Fitting a helical minibinder to a THAP4-like β-barrel

A tryptophan on a β-strand marks this site, forming an aromatic patch with a phenylalanine, a tyrosine and a histidine. The target is a THAP4-like heme-binding beta-barrel domain-containing protein from Gammaproteobacteria, and its partner is a 73-residue minibinder. Every structure and every effect on binding described here is computed, not measured.

Target sequence: MKIIWGLLIAFMSISVSADPTTPSLHSFEKLEALLGDWKKEGADGDKFYISFQSTANGSVITENWIYKGASHSLTVYHRDGKNLLATHYCPQGNQPRLRLQNSDKDKGSDLSFVFQDATNPASQEASHQHSLAFEFVDEDTVIRSESYSKGGVITPSSLKLIRK

Starting binder sequence: SKLERKIRETRKEIRKLKREIKIAEKKYNKRKAAVGGDESDAEVAKYFFIAEMLRIDLRFAESLLDVLLQKAQ

Predicted starting complex, target first:
């Protein structure tokens, strides 16, 4: 009686872990949920909307604020090794770079960035973006919170965004 | 100067927007009270929308004023 079990090659898959930077990759993948156009809750989105787009072969996400048909400001997101950076291009002409912090669920944020440095600061006391955070309510609703620092005073603001 | 004129015009626009927001908010609150707090009422929704669109304009007008004041330093 011949029992021929076909050659069962137990491939012990050597998991080639492609990248030890899992936290920044996972966080960048969360930003991919923002791709598309978003309006302020309670508005129609024609006068003002925020457009998130992918570029550079998926390695960069841009956030473009469109007001009355023109780009007003831009934020650019990308990984740098284990870090995730957000660079803001504001109408005042400075470029704060924000770095992703560990998630802080007790504050209700899924992604939280904090000021690292800036190019073109007018002075140490000049206004610049200080923090940026996203809370994903569902696939079509996100709360975008930010703060600005001026003279050491931190002023917060937020937008509840609805997918267009 | 041209810059000073732009600052004055922008401040004027901000004041106008703030007045229009107050008017829209008053109409919103009055209609909302008249319909027992029903946010789905057509006039309640209309005044909320008008106010939100004006707040967008105000945000961007304030951003412009900040740029102009920085230039004037």
């Amino acid at each position: 009686m011949k029992i021929i079990w076909g050659l069962l090659i137990a491939f012990m898959s050597i998991s080639v872990s492609a990248d030890p930077t899992t936290p920044s990759l996972h966080s960048f993948e969360k930003l991919e949920a923002l791709l598309g156009d978003w309006k302020k809750e309670g508005a129609d989105g024609d006068k003002f909307y925020i457009s998130f787009q992918s570029t550079a072969n998926g390695s960069v996400i841009t956030e473009n604020w469109i007001y009355k048909g023109a780009s007003h400001s831009l934020t650019v997101y990308h990984r740098d090794g284990k870090n995730l950076l957000a660079t803001h291009y504001c109408p005042q002409g400075n470029q704060p770079r924000l770095r992703l912090q560990n998630s802080d669920k007790d504050k209700g944020s899924d992604l939280s960035f904090v000021f690292q440095d800036a190019t073109n600061p007018a002075s140490q006391e000049a206004s610049h973006q200080h923090s940026l955070a996203f809370e994903f309510v569902d696939e079509d609703t996100v709360i975008r919170s930010e703060s600005y620092s001026k003279g050491g005073v931190i002023t917060p603001s937020s937008l509840k965004l609805i997918r267009k | 100067s041209k810059l000073e004129r732009k600052i004055r015009e922008t401040r004027k626009e901000i004041r106008k927007l703030k007045r229009e927001i107050k008017i829209a908010e008053k109409k919103y609150n009055k209609r909302k009270a008249a319909v027992g707090g029903d946010e789905s009422d057509a006039e309640v929704a209309k005044y909320f929308f008008i106010a939100e669109m004006l707040r967008i304009d105000l945000r961007f007008a304030e951003s412009l004023l900040d740029v102009l004041l920085q230039k004037a330093q």

The binder meets the target with its second helix, where all the edits fall. Binder Phe48, Phe49, Glu52 and Met53 lie along the target loop from Gly42 to Lys47. Binder Ile56, Asp57, Arg59, Phe60 and Ser63 face the aromatic patch of target Phe48, Trp65, Tyr67 and His72, while binder Val67 and Gln70 reach the loop carrying target Pro91 and Gln92. Each step edits the best design so far, called the incumbent, and is judged against it.

1. Glu52Ser shortens a binder residue that forms a salt bridge with target Lys40 and rests against Gly42. The modelled interface improves, and the variant becomes the incumbent. Ser52 keeps the glycine contact and hydrogen-bonds to the backbone of target Glu41, which binder Phe48 now also touches. A small hydroxyl-bearing side chain probably suits this close approach to the loop better than a long, charged one.

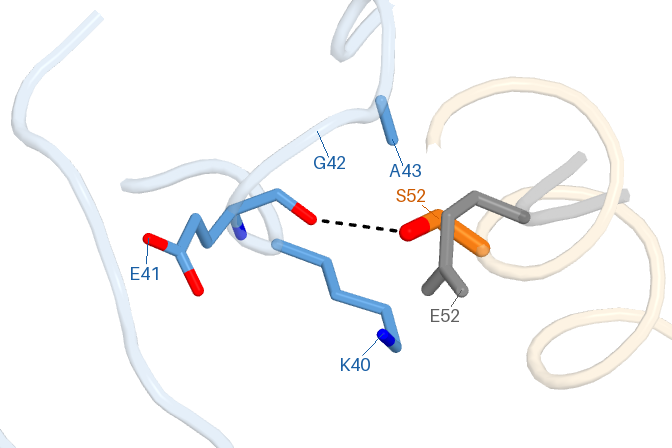
Glu52Ser, with the old side chain in gray, the new one in orange, and target Lys40, Glu41, Gly42 and Ala43 in blue. Each close-up shows one of several predicted models, with close polar atoms joined by dashes; only those that persist from model to model count as bonds in the text.

2. Glu62Lys reverses the charge of a binder residue that has no lasting contact with the target. The modelled interface is essentially unchanged, so the edit is not kept. Lys62 finds no partner either, which may explain why its charge matters little. Binder Arg59 picks up a contact with target Leu159, without evident benefit.

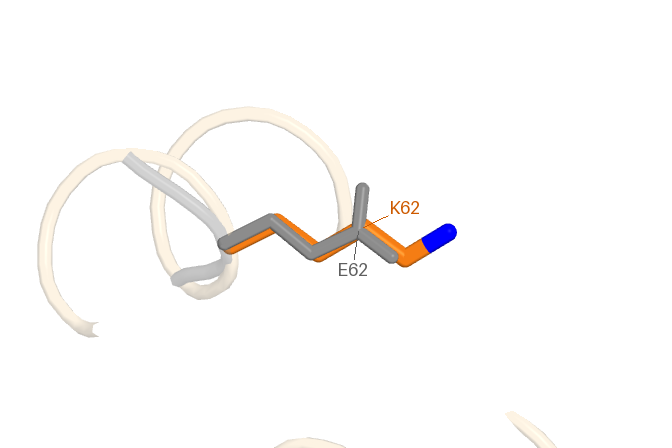
Glu62Lys, with no target residue near enough to be drawn.

3. Ser52Asn/Arg59Asn replaces both the serine bonded to the target Glu41 backbone and an arginine that lies against target Trp65 and pairs with Glu146, close to the like charge of Arg144. The modelled interface deteriorates sharply. The variant cannot be placed on the target with confidence. Asparagine may be too bulky at position 52 or too short and neutral at 59, but this step cannot separate the two.

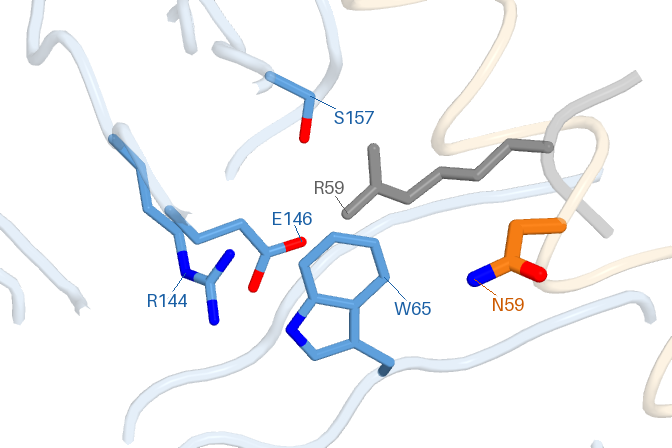
Arg59Asn beside target Trp65, Arg144, Glu146 and Ser157.

4. Asp66Tyr puts an aromatic ring where the binder only grazes target Gln92 and Lys150. A large deterioration of the modelled interface follows. Tyr66 lies against Gln92 and hydrogen-bonds to its backbone, but the binder shifts. Binder Phe48 leaves target Glu41 and Gly42, binder Phe49 trades target Asp44 for Gly42, and binder Met53 reaches target Lys40. The local gain seems to be outweighed by the disturbance farther along the helix.

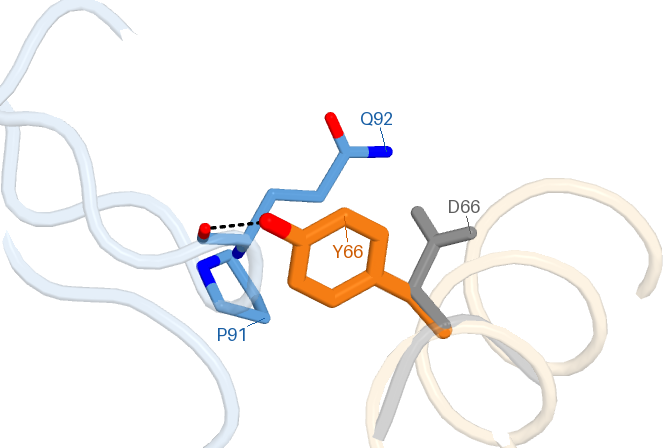
Asp66Tyr near target Pro91 and Gln92, with the old binder laid onto the new pose.

5. Asp57Glu adds a methylene group to the binder side chain that forms a salt bridge with target Lys47 and a hydrogen bond with Tyr67. The modelled interface deteriorates severely, and no reliable binding geometry emerges. Since the charge is preserved, the likely cause is reach: aspartate appears to hold its carboxylate at a distance that serves both partners.

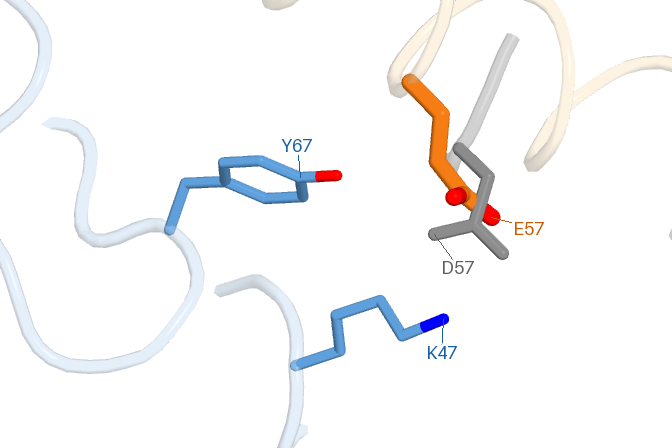
Asp57Glu with target Lys47 and Tyr67.

6. Ile56Leu/Ser63Thr alters a binder isoleucine nestled against target Lys40, Phe48 and Tyr67, along with a serine hydrogen-bonded to target His72. With this pair, the modelled interface deteriorates greatly. Leu56 loses the tyrosine, and Thr63 touches target His72 and Pro91 without the hydrogen bond. Binder Phe48 and Ser52 also lose contact with target Glu41 and Gly42, respectively. Either change in branching could be responsible.

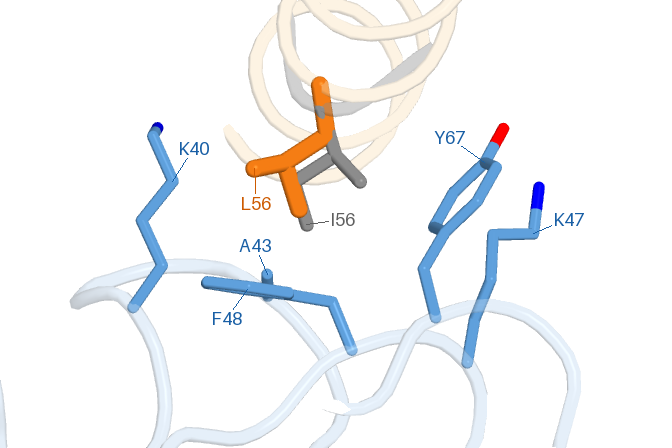
Ile56Leu among target Lys40, Ala43, Lys47, Phe48 and Tyr67.

7. Met53Leu exchanges one hydrophobic side chain for another where the binder lies across target Ala43, Asp44 and Lys47. The modelled interface deteriorates markedly. Leu53 retains only the alanine contact, suggesting that methionine's longer, flexible chain covers a stretch of loop that branched leucine cannot span.

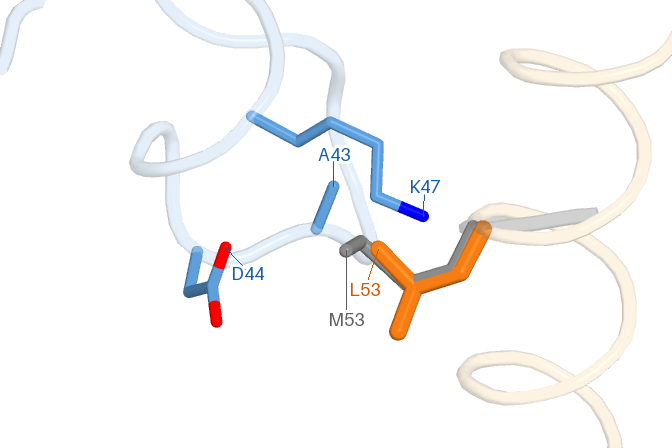
Met53Leu next to target Ala43, Asp44 and Lys47.

8. Arg59Gln substitutes a neutral amide for the binder arginine that meets target Trp65 and Glu146 near Arg144. Here the modelled interface deteriorates steeply, leaving the binder's placement uncertain. Any relief from repulsion by target Arg144 is apparently worth much less than the salt bridge and the long side chain's contact with the tryptophan ring.

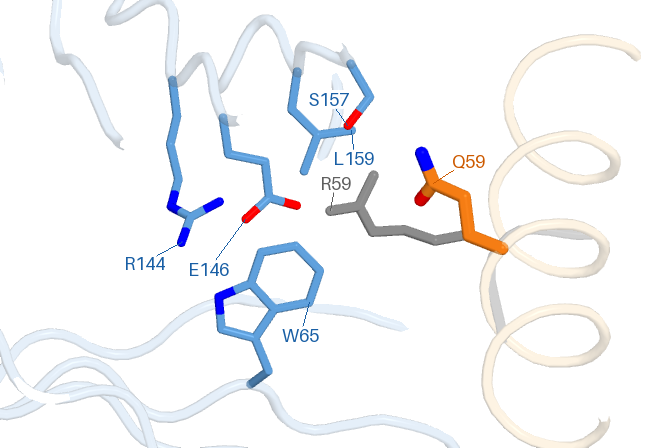
Arg59Gln laid onto the earlier design's pose, with target Trp65, Arg144, Glu146, Ser157 and Leu159.

9. Arg55Glu reverses the charge of a binder residue that just brushes target Lys40. The modelled interface improves, and Glu55 joins Ser52 in the incumbent. The glutamate settles against Lys40 and forms a salt bridge, plausibly turning a repulsion into an attraction and replacing the acidic partner that the lysine lost in step 1. Binder Arg59 also gains contact with target Leu159 and is no longer close to Arg144.

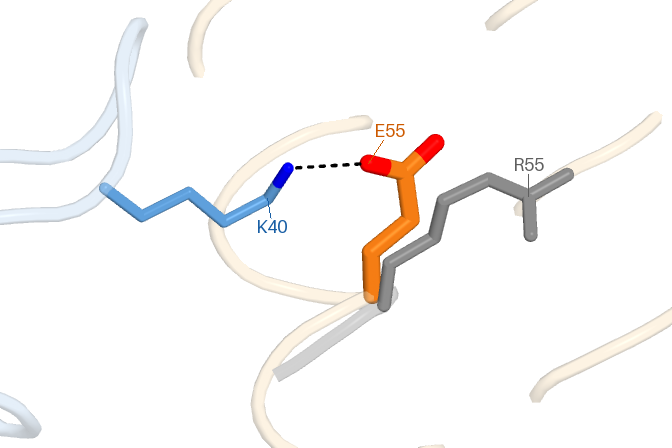
Arg55Glu and target Lys40.

10. Ser52Trp/Arg59Val enlarges the binder serine that sits against target Glu41, Gly42 and Ala43, and shortens the arginine that contacts target Trp65, Glu146 and Leu159. The modelled interface deteriorates by a wide margin. The binder adopts a different pose, with Trp52 on target Tyr67 and His72, and Val59 on target Phe48 and Leu159. Crowding at the loop and loss of the Glu146 salt bridge may both contribute.

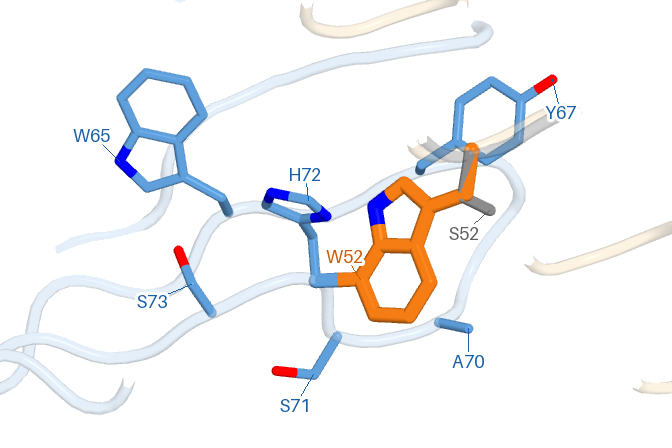
Ser52Trp near target Trp65, Tyr67 and His72, with the old binder laid onto the new pose.

11. Met53Arg introduces a positive charge where the binder methionine covers target Ala43, Asp44 and Lys47. The result is a severe deterioration of the modelled interface, with no dependable pose. Arginine could in principle pair with Asp44, but it would also approach Lys47. Read alongside step 7, this suggests that neither length nor hydrophobicity is enough alone at this position.

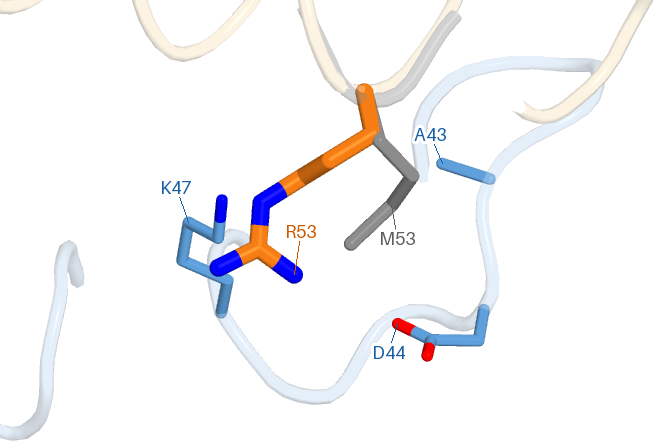
Met53Arg superimposed on the earlier design's pose, beside target Ala43, Asp44 and Lys47.

12. Ile56Gln places a polar side chain at the binder position that touches target Lys40, Phe48 and Tyr67. The modelled interface deteriorates heavily, and the binder has no well-defined position. An amide is probably a poor match for aromatic rings and the hydrocarbon stem of a lysine, since it would give up water with little compensation.

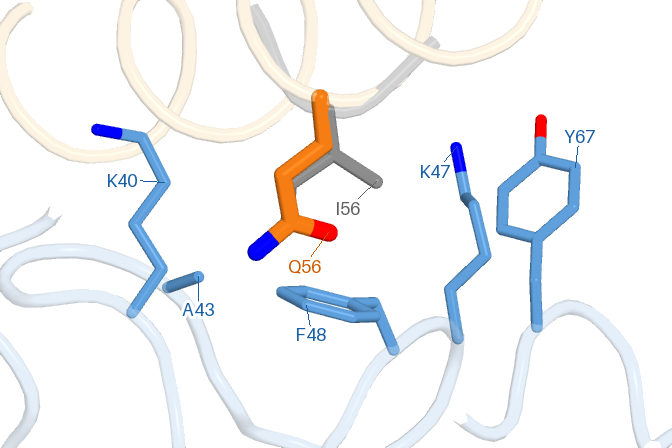
Ile56Gln in the earlier design's pose, among target Lys40, Ala43, Lys47, Phe48 and Tyr67.

13. Asp66Tyr is applied to the incumbent carrying Glu55, in which binder Asp66 forms a salt bridge with target Lys150. The modelled interface holds about level, and Asp66 stays. Tyr66 only skims target Gln92, and binder Arg59 loses its contact with target Leu159. The contrast with step 4 suggests that this edit's effect depends on the surrounding sequence, although it helps in neither setting.

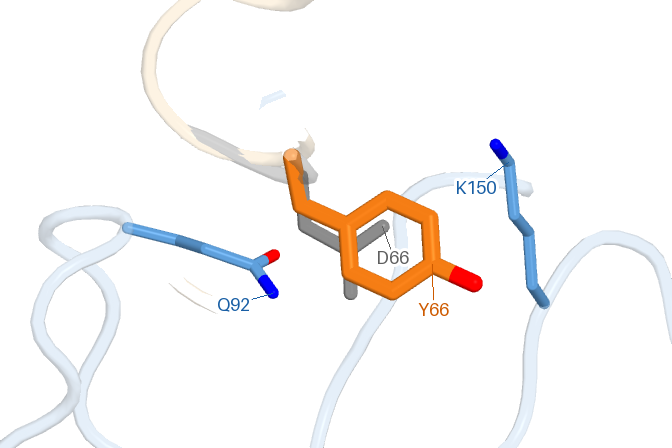
Asp66Tyr with target Gln92 and Lys150.

14. Phe60Trp/Asp66Leu enlarges the binder ring that contacts target Phe48, Trp65, Tyr67 and His72, and removes the acid paired with target Lys150. The modelled interface deteriorates drastically, and no trustworthy pose remains. Because step 13 gives up the same salt bridge at little cost, crowding by Trp60 is the likelier cause, though an effect of Leu66 cannot be excluded.

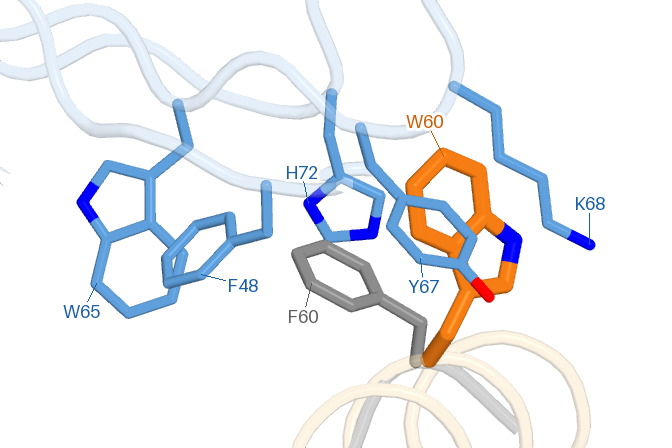
Phe60Trp laid onto the earlier design's pose, with target Phe48, Trp65, Tyr67, Lys68 and His72.

15. Phe48Trp widens the binder ring that rests on target Glu41 and Gly42. In response, the modelled interface deteriorates sharply. Trp48 lies against target Lys40 instead, while binder Ser52 loses both its hydrogen bond to the Glu41 backbone and its contacts with Gly42 and Ala43. The larger ring appears to pry this part of the helix away from the loop.

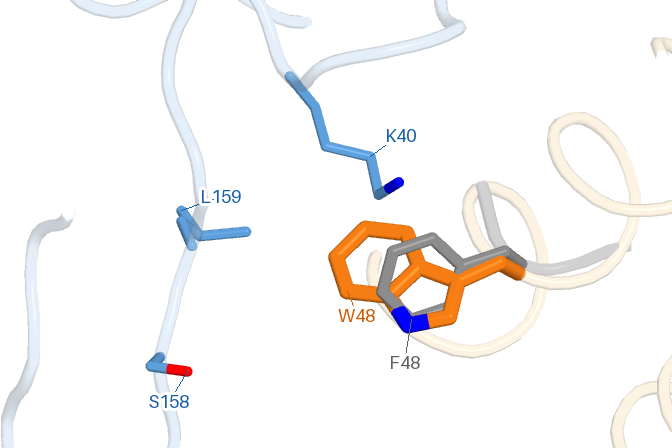
Binder Phe48Trp near target Lys40, Ser158 and Leu159, with the old binder laid onto the new pose.

16. Leu54Ala/Glu62Lys changes two binder residues that make no persistent contact with the target. The modelled interface improves, and both edits enter the incumbent. Neither new side chain engages the target, but binder Arg59 gains a hydrogen bond to the backbone of target Ser158. Glu62Lys alone makes little difference in step 2, which hints at a role for Ala54 or the combination, although that comparison involves an earlier incumbent. The contacts do not explain how these edits act.

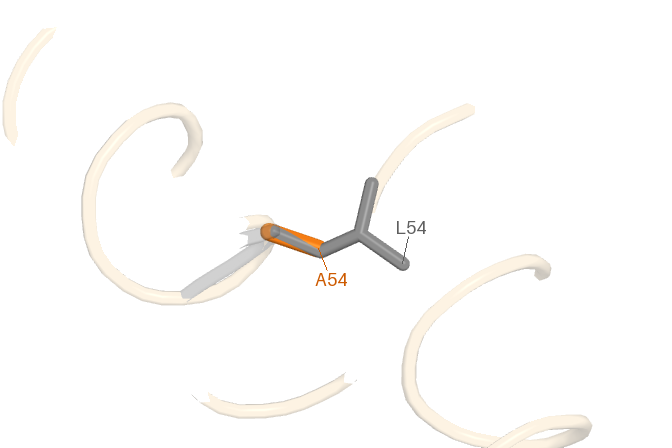
Leu54Ala, with no target residue close enough to appear.

The best design overall carries Glu52Ser/Leu54Ala/Arg55Glu/Glu62Lys. Its modelled interface is greatly improved over that of the starting binder and is predicted with confidence.

Final binder sequence: SKLERKIRETRKEIRKLKREIKIAEKKYNKRKAAVGGDESDAEVAKYFFIASMAEIDLRFAKSLLDVLLQKAQ

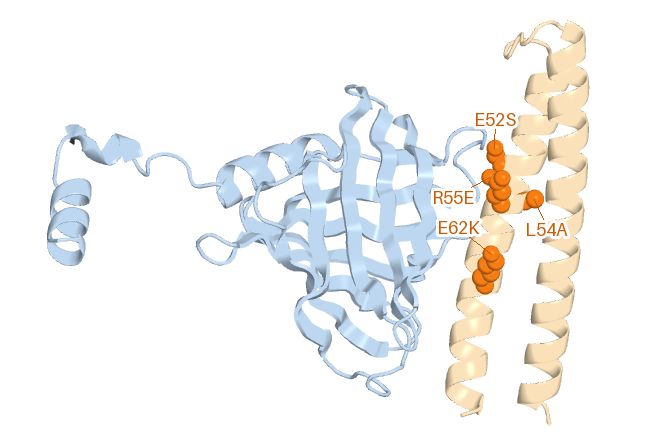
The whole final complex, with the target in pale blue, the binder in pale orange, and side chains that differ from the start as orange spheres.

Against this target, the predictions favor a helix with a closely fitted hydrophobic center: binder Ile56 on target Lys40, Phe48 and Tyr67, and binder Phe60 across the aromatic patch. Around it they favor complementary charges of suitable length, with binder Glu55 meeting target Lys40, the shorter Asp57 meeting target Lys47 and Tyr67, and Arg59 lying on target Trp65 while pairing with Glu146.

Along the target loop from Glu41 to Lys47, the preferred binder residues are phenylalanines at 48 and 49, a small hydrogen-bonding serine at 52, and a flexible, uncharged methionine at 53. Toward the other end, binder Ser63 bonds to target His72, and binder Val67 and Gln70 hold the region around target Gln92. The roles of positions 49, 63, 67 and 70 rest mainly on modelled contacts, since none is edited alone.

The predictions argue against a larger ring at binder position 48 and probably at 60, leucine or arginine at 53, a polar amide at 56, a longer acid at 57, and a shorter, neutral residue at 59. Tyrosine at 66 is neutral at best. At this site, matching charge or hydrophobicity appears to be insufficient unless the side chain's length and shape also fit.